A phenylalanine set among the small and aliphatic side chains of a helical surface is the most distinctive residue of this site on the target, a sequence annotated as fructose-bisphosphate aldolase from Pseudomonas. The binder is a helical miniprotein of 92 residues. Every structure and binding outcome described here is computed from a predicted interface, and none is measured.

Target sequence: MDSVSTQFPVLYIDRHAPLVDLHACVSERMRAVNKLMTLFTCSRLSDSDPRDLGNIAAISRLLLQDASDVFDVIEARGLEAKRMAS

Starting binder sequence: SEEEEEEVEIFLEAMEKLLEAAEDGDEDEFAELYRELKAKIDKAENENVLVGVIINIVNDSRKTDNFSTKKVYVKVLQPLLARLEVVLEENQ

Modelled complex:
Amino acid sequence: MDSVSTQFPVLYIDRHAPLVDLHACVSERMRAVNKLMTLFTCSRLSDSDPRDLGNIAAISRLLLQDASDVFDVIEARGLEAKRMAS
Amino acid sequence: SEEEEEEVEIFLEAMEKLLEAAEDGDEDEFAELYRELKAKIDKAENENVLVGVIINIVNDSRKTDNFSTKKVYVKVLQPLLARLEVVLEENQ
């Protein structure tokens, strides 16, 4: 369903969350992708619907997009901290 | 097959060079190597090769807590998964 109206972003990353929590968020997403790739391999060995394989890959890509976005926040905070410490 | 395994190794060797460039802080070399790797990914047509590469990279990513290394893994996994989706759809 298409929409022409401008939307607020649906999901936000807390740019001020503790760094340990941001790193944990990345690790959790990477671990989930690992589990999904295991499921992918098992599903390929059965007579599963081929669309299930595509869906697993798409879900994995969404999780990696989240991880990438969190990495950007961590990186930006690192640069900001160096600038302020000087 | 052996040919698929050899192709997977070519991708993994390219990934190792990219990781070395990132570790060295050579931003120009990293950008060139990433562009070359992404071009190889975008031309890949064999889903078994793509899956093999993805699994190896994901497994390797769990062995490190290094932020720069994990970022490189994520940057490479994104186009790999995008390409896998395209190949899976084309093979239906």
């Amino acid at each position: 369903m298409d929409s022409v109206s401008t939307q607020f972003p649906v999901l936000y990353i807390d740019r001020h969350a503790p760094l340990v929590d941001l790193h944990a968020c990345v690790s959790e997403r990477m671990r989930a992708v690992n589990k999904l790739m295991t499921l992918f391999t098992c599903s390929r060995l059965s007579d599963s619907d081929p669309r299930d394989l595509g869906n697993i890959a798409a879900i994995s890509r969404l999780l990696l997009q989240d991880a990438s976005d969190v990495f950007d926040v961590i990186e930006a905070r690192g640069l900001e901290a160096k600038r302020m410490a000087s | 097959s052996e040919e698929e395994e050899e192709e997977v190794e070519i991708f993994l060797e390219a990934m190792e060079k990219l990781l070395e460039a990132a570790e060295d802080g050579d931003e120009d070399e990293f950008a060139e190597l990433y562009r070359e790797l992404k071009a190889k990914i975008d031309k890949a047509e064999n889903e078994n090769v793509l899956v093999g590469v993805i699994i190896n990279i994901v497994n390797d990513s769990r062995k490190t807590d290094n932020f720069s290394t994990k970022k490189v893994y994520v940057k490479v996994l994104q186009p790999l998964l995008a390409r896998l989706e395209v190949v899976l759809e084309e093979n239906q």

That phenylalanine is the target's Phe40, and the binder's Val51, Leu84 and Leu88 initially lie against it. The binder's third helix runs along the target's Asn34, Met37 and Arg44, while its fourth stretches from the target's His23 and Phe71, past Leu64 and Arg61, to Leu53. All substitutions are in the binder, and each mutant is compared with the parent, the best design up to that point.

The S61G mutant is predicted to bind more tightly than the starting design and becomes the parent. Neither serine nor glycine does more than graze the target's Met30, so direct contact does not explain the gain. The helices may settle differently: the binder's Val58, Lys70 and Val74 gain packing on the target's Val33, Met30 and Ala67, respectively, while its Asn59 and Arg62 lose hydrogen bonds to the target's Asn34.

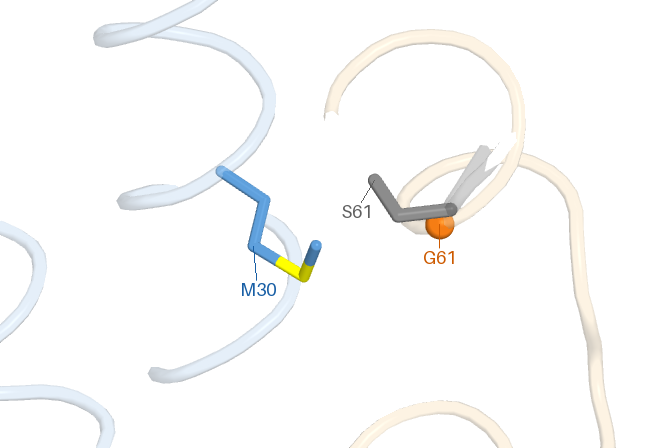
S61G beside the target's Met30, with the old side chain in gray, the new one in orange and target residues in blue. Each close-up shows one of several predicted models, with close polar atoms joined by dashes; only those that persist from model to model count as bonds in the text.

After E47T, V58L and F67T, the binder is expected to bind far more loosely, and the parent stays. Thr47 loses glutamate's salt bridge to the target's Arg44, and the binder's Asn48 loses its hydrogen bond to the same arginine. Leu58 adds the target's Met30 to its contacts, while Thr67 keeps the target's His23 and Phe71 but loses Ile74. Abandoning the arginine is a plausible cause, although no substitution is isolated.

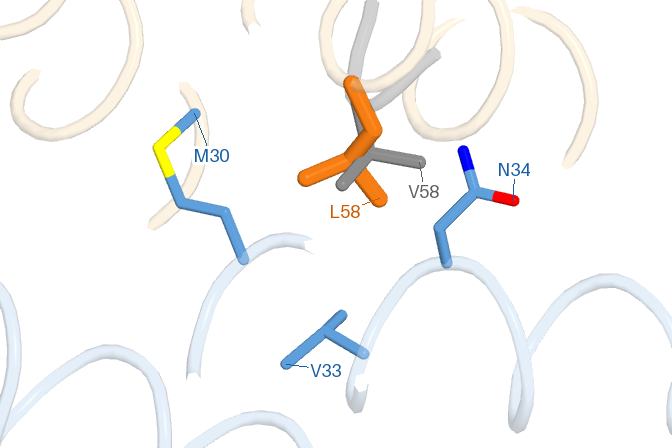
V58L with the target's Met30, Val33 and Asn34.

Predicted affinity is compromised by N59K, which is not kept. Lysine, like asparagine, only skims the target's Asn34. Elsewhere the binder's Glu47 loses its salt bridge to the target's Arg44 and its Val74 leaves the target's Ala67, so any cost appears indirect.

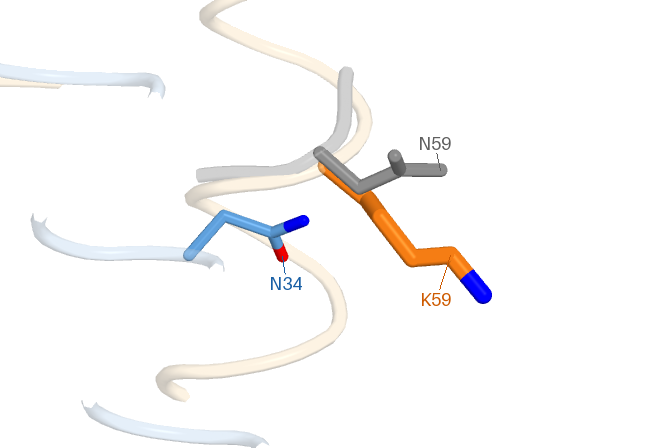
N59K near the target's Asn34.

Relative to the parent, Q78I is predicted to bind more tightly, and it is carried forward. Glutamine, midway along the fourth helix, forms a hydrogen bond with the target's Gln65; isoleucine instead packs against that residue and the target's Leu64. The binder's Val74 also reaches Leu64. Covering this leucine with nonpolar side chains is apparently worth more than an exposed hydrogen bond that water can replace.

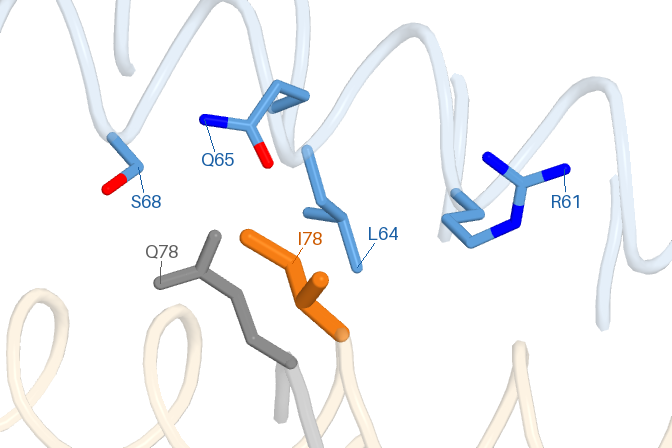
Q78I with the target's Arg61, Leu64, Gln65 and Ser68.

With L88F, the binder is expected to bind more loosely, so leucine stays. Near the end of the fourth helix, the ring retains leucine's contact with the target's Leu53 and extends to Pro50, while the binder's Val51 loses its packing on the target's Arg44. The extra reach does not pay, perhaps because a rigid ring fits this corner poorly.

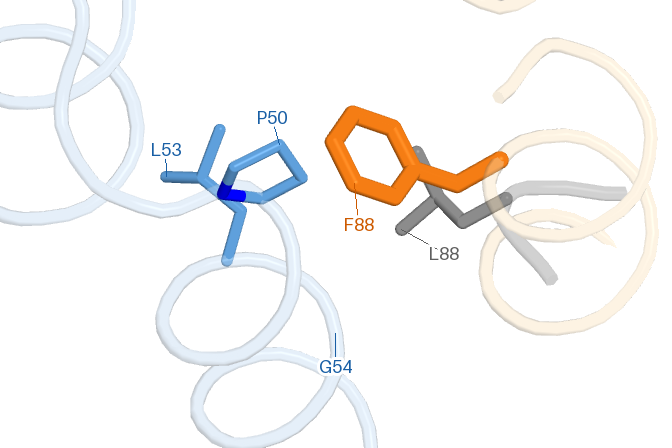
L88F with the target's Pro50, Leu53 and Gly54.

Predicted affinity is severely compromised by F67M, L77D and E85Q, which are discarded. The mutant cannot be placed on the target with confidence, so its contacts are unknown. In the parent, Phe67 covers the target's His23, Val26 and Phe71, Leu77 rests on the target's Leu64, and Glu85 pairs with the target's Arg61. Putting a carboxylate against leucine and neutralizing a salt bridge could both be costly.

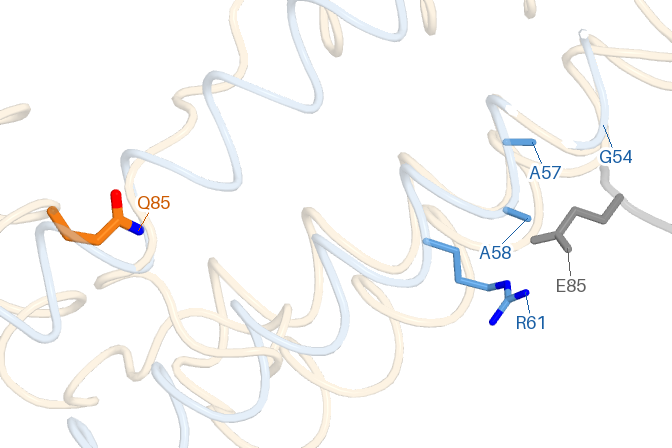
E85Q, overlaid on the parent's pose, with the target's Gly54, Ala57, Ala58 and Arg61.

The mutant carrying I55T, F67E and K70Y is predicted to bind far more weakly than the parent and is dropped. Thr55 gives up isoleucine's packing on the target's Met37 and only brushes Thr41. Glu67 trades the target's Val26 for a hydrogen bond to His23, and Tyr70 spreads from the target's Met30 onto Val26 and Phe71. Lost cover on Met37, or a charge beside Phe71, may outweigh the added aromatic contact.

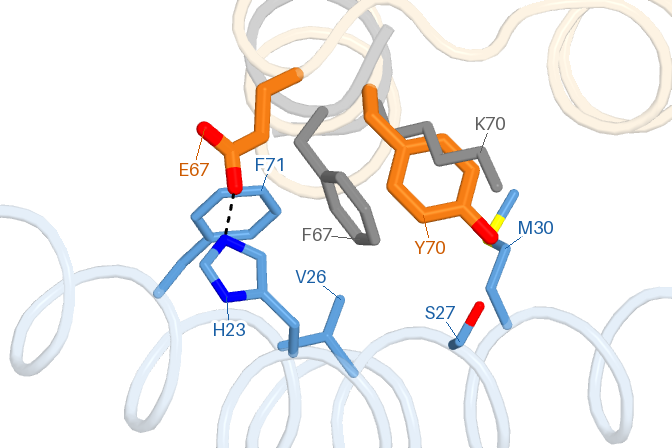
F67E and K70Y with the target's His23, Val26, Met30 and Phe71.

After R62M, the binder is expected to bind much as before, and the parent is retained. Arginine lies against the target's Asn34, and methionine adds Met30 and Arg31. Broader contact at this end of the third helix brings no evident benefit.

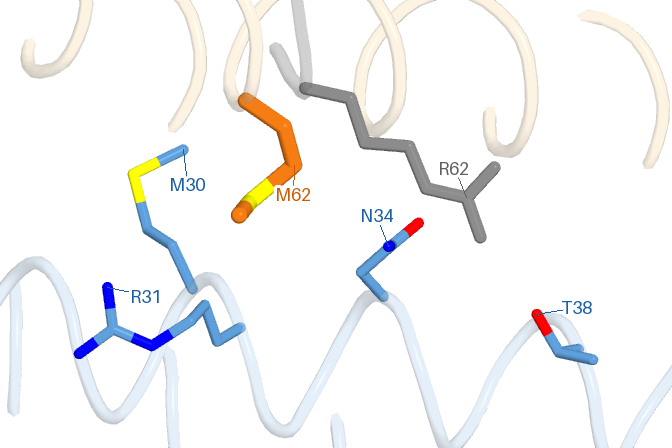
R62M with the target's Met30, Arg31, Asn34 and Thr38.

Predicted affinity is essentially unaltered by L88V, which is not adopted. Valine keeps the target's Leu53 and adds Gly54, while the binder's Val51 and Leu84 exchange the target's Phe40 for Leu53. The surrounding packing seems able to rearrange around a smaller aliphatic residue.

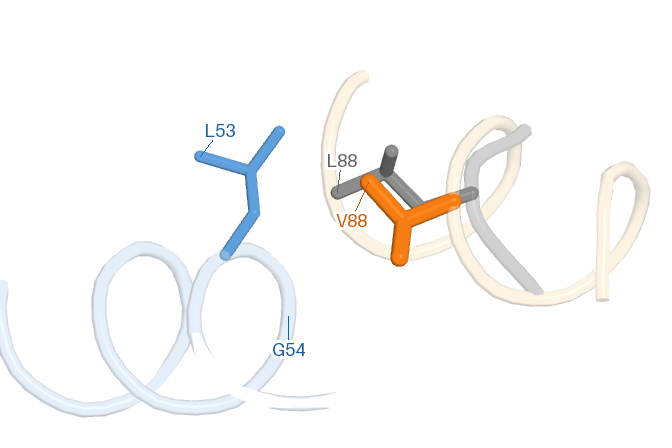
L88V with the target's Leu53 and Gly54.

Tried on the present parent, N59K is predicted to bind about equally well and is again left out. Neither side chain now makes a steady contact with the target. The earlier penalty therefore seems to depend on the background, rather than on lysine itself.

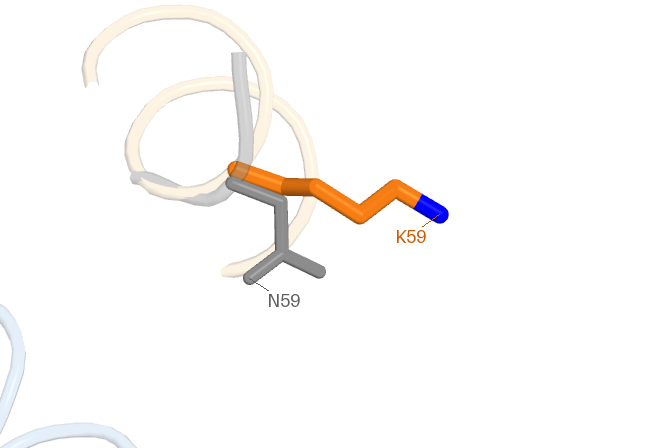
N59K, with no target residue close enough to be drawn.

After L37K, V58L and F67T, the binder is expected to bind more tightly, and all three enter the parent. Position 37, on the binder's second helix, has no steady target contact as leucine or lysine. Leu58 adds the target's Val33 to Asn34 and Met37, while Thr67 keeps the target's His23 and Phe71 but releases Val26. The binder's Ile55 also gains the target's Thr41.

Fuller packing at position 58 may help, but the credit cannot be divided. Because V58L and F67T also appeared alongside E47T, suspicion for that earlier loss falls on the removal of Glu47, though the backgrounds differ.

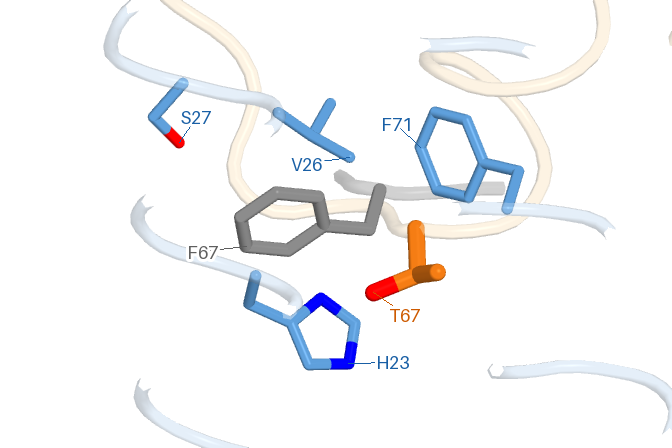
F67T with the target's His23, Val26, Ser27 and Phe71.

Predicted affinity is compromised by L84M, and the parent stands. Leucine packs on the target's Phe40, whereas methionine makes only glancing contact with Phe40 and Ala57. A branched side chain probably seats against the ring better than a slender, flexible one.

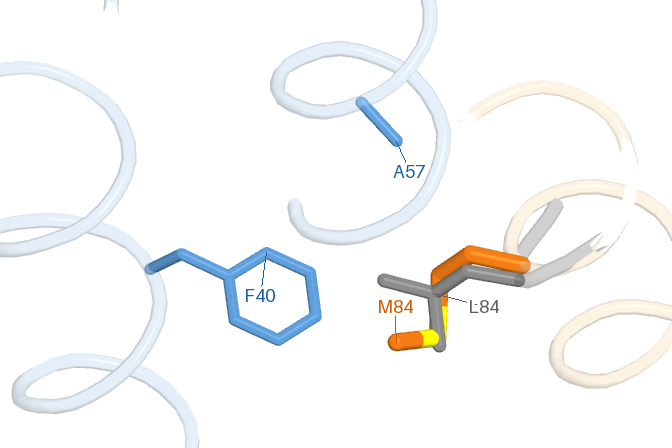
L84M with the target's Phe40 and Ala57.

Compared with the parent, the mutant with L81E, L84F and E85K is predicted to bind far more weakly and is set aside. Glu81 loses leucine's contact with the target's Ala57, although Phe84 keeps the target's Phe40 and adds Met37. Lys85 forfeits the salt bridge to the target's Arg61 and lies on Gly54 and Ala58. Both a charge in the nonpolar core and a charge reversal near arginine are plausible liabilities.

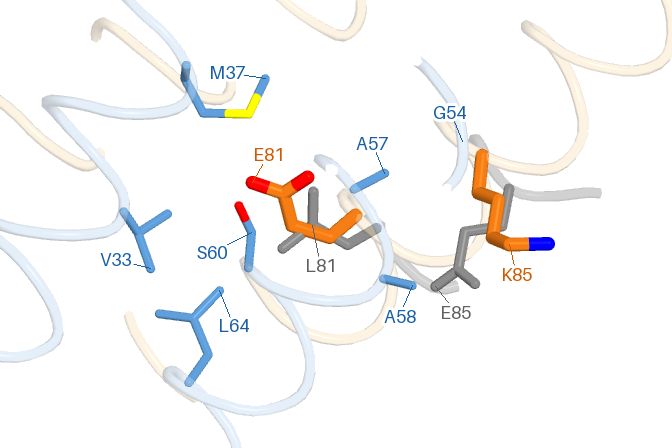
L81E and E85K with target residues including Met37, Ala57, Ala58, Ser60 and Leu64.

With I55M, the binder is expected to bind as before, so isoleucine remains. Both side chains pack on the target's Met37 and Thr41, and the binder's Leu81 now touches Met37 too. Either hydrophobic shape seems adequate here.

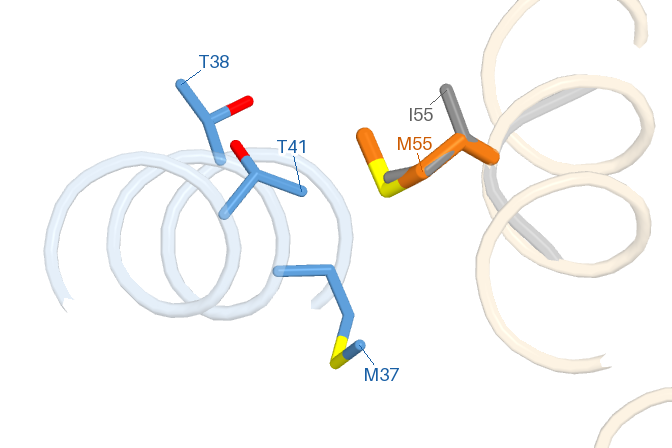
I55M with the target's Met37, Thr38 and Thr41.

Predicted affinity is compromised by I78W, A82F and L88I, none of which is kept. Trp78 retains the target's Arg61, Leu64 and Gln65 and adds a hydrogen bond to Gln65; Phe82 packs on Arg61, which alanine hardly reaches; and Ile88 adds the target's Gly54. However, the binder's Val74 leaves Leu64 and its Glu27 approaches the target's like-charged Glu75, suggesting that the added bulk shifts the fit.

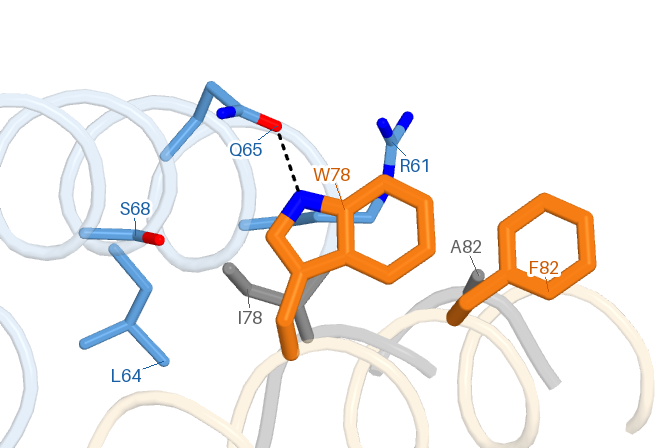
I78W and A82F with the target's Arg61, Leu64, Gln65 and Ser68.

The L88Y mutant is predicted to bind more weakly than the parent, which is retained. Tyrosine keeps the target's Phe40 and Leu53 and reaches Pro50, while the binder's Ile55 loses the target's Thr41. Together with the phenylalanine and valine results, this suggests a preference for aliphatic over aromatic side chains here.

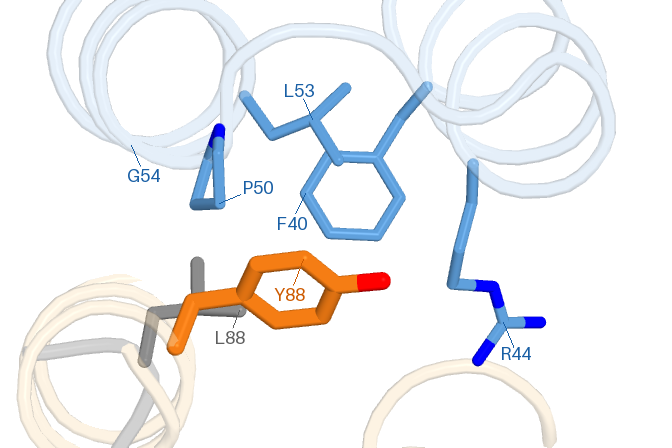
L88Y with the target's Phe40, Arg44, Pro50, Leu53 and Gly54.

After I78R, the binder is expected to bind far more loosely, and isoleucine stays. Arginine keeps the target's Leu64 and Gln65 and forms a hydrogen bond with Ser68, but no longer packs on Arg61. The new bond presumably cannot repay the cost of placing a positive charge over leucine and near another arginine.

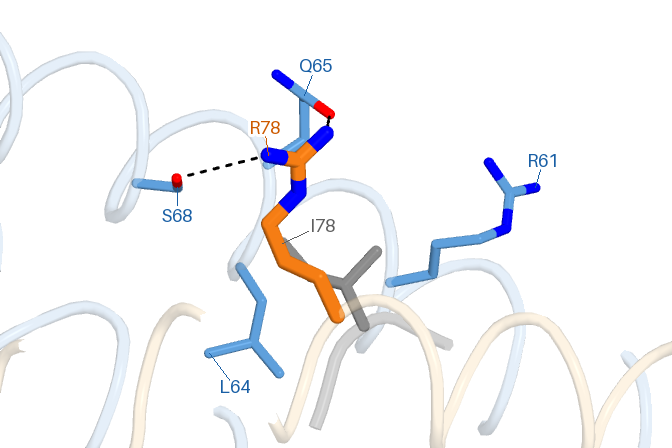
I78R with the target's Arg61, Leu64, Gln65 and Ser68.

Predicted affinity is compromised by I78A, which is also discarded. Alanine reaches the target's Leu64 but not Arg61 or Gln65, and the binder's Val74 loses the target's Leu64 and Phe71. Being nonpolar seems insufficient without the volume to fill this space.

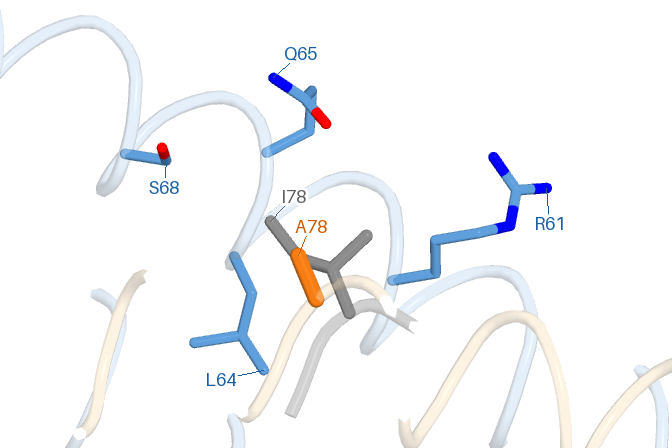
I78A with the target's Arg61, Leu64, Gln65 and Ser68.

The mutant combining L58I, T67D and I78M is predicted to bind more weakly, leaving the parent unchanged. Ile58 exchanges the target's Met37 for Met30, Asp67 adds a hydrogen bond to the target's His23, and Met78 loses the target's Arg61. Thinner packing at positions 58 and 78 could account for the result, but their effects cannot be separated from that of the new charge.

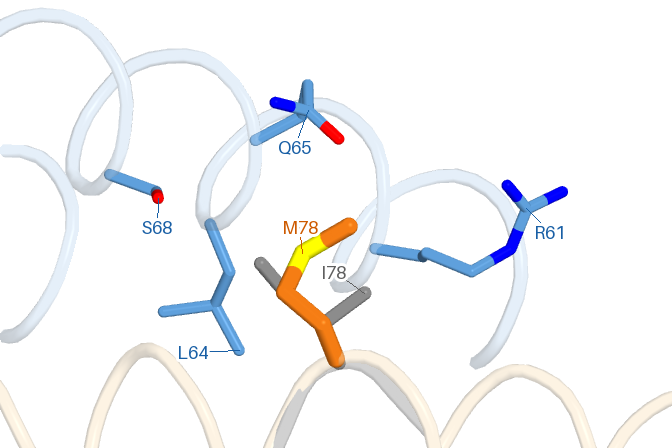
I78M with the target's Arg61, Leu64, Gln65 and Ser68.

The best design overall thus carries L37K, V58L, S61G, F67T and Q78I. It has a confidently modelled interface and is predicted to bind far more tightly than the starting design.

Final binder sequence: SEEEEEEVEIFLEAMEKLLEAAEDGDEDEFAELYREKKAKIDKAENENVLVGVIINILNDGRKTDNTSTKKVYVKVLIPLLARLEVVLEENQ

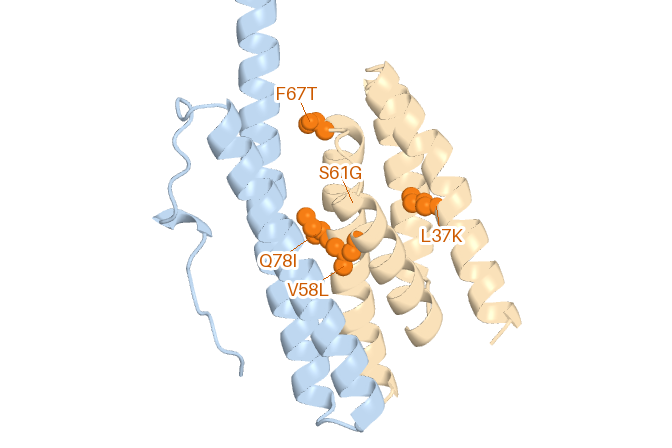
The final complex, with the target in pale blue, the binder in pale orange and the side chains that differ from the start as orange spheres.

For this target, the predictions favor a continuous aliphatic face. On the binder's third helix, Val51, Ile54, Ile55 and Leu58 cover the target from Phe40 through Met37 to Val33, with methionine tolerated at 55. On the fourth, Val74, Leu77, Ile78 and Leu81 surround the target's Leu64, and Leu84 and Leu88 meet its Phe40. The clearest preferences are for isoleucine at 78, leucine over methionine at 84, and leucine or valine at 88. Position 67 needs no aromatic ring in the final background, and Gly61 is favored for reasons that appear indirect.

Around this core, the predictions favor keeping complementary charges: the binder's Glu47 and Glu85 pair with the target's Arg44 and Arg61, and its Lys71 and Lys75 with the target's Glu75 and Asp72, although none of these pairs is tested alone. They disfavor arginine or alanine at 78 and aromatic rings at 88 and, on the weaker evidence of combined substitutions, acids at 67, 77 or 81 and threonine at 55. An added hydrogen bond or a longer reach is not by itself expected to improve binding, especially when it displaces close nonpolar packing.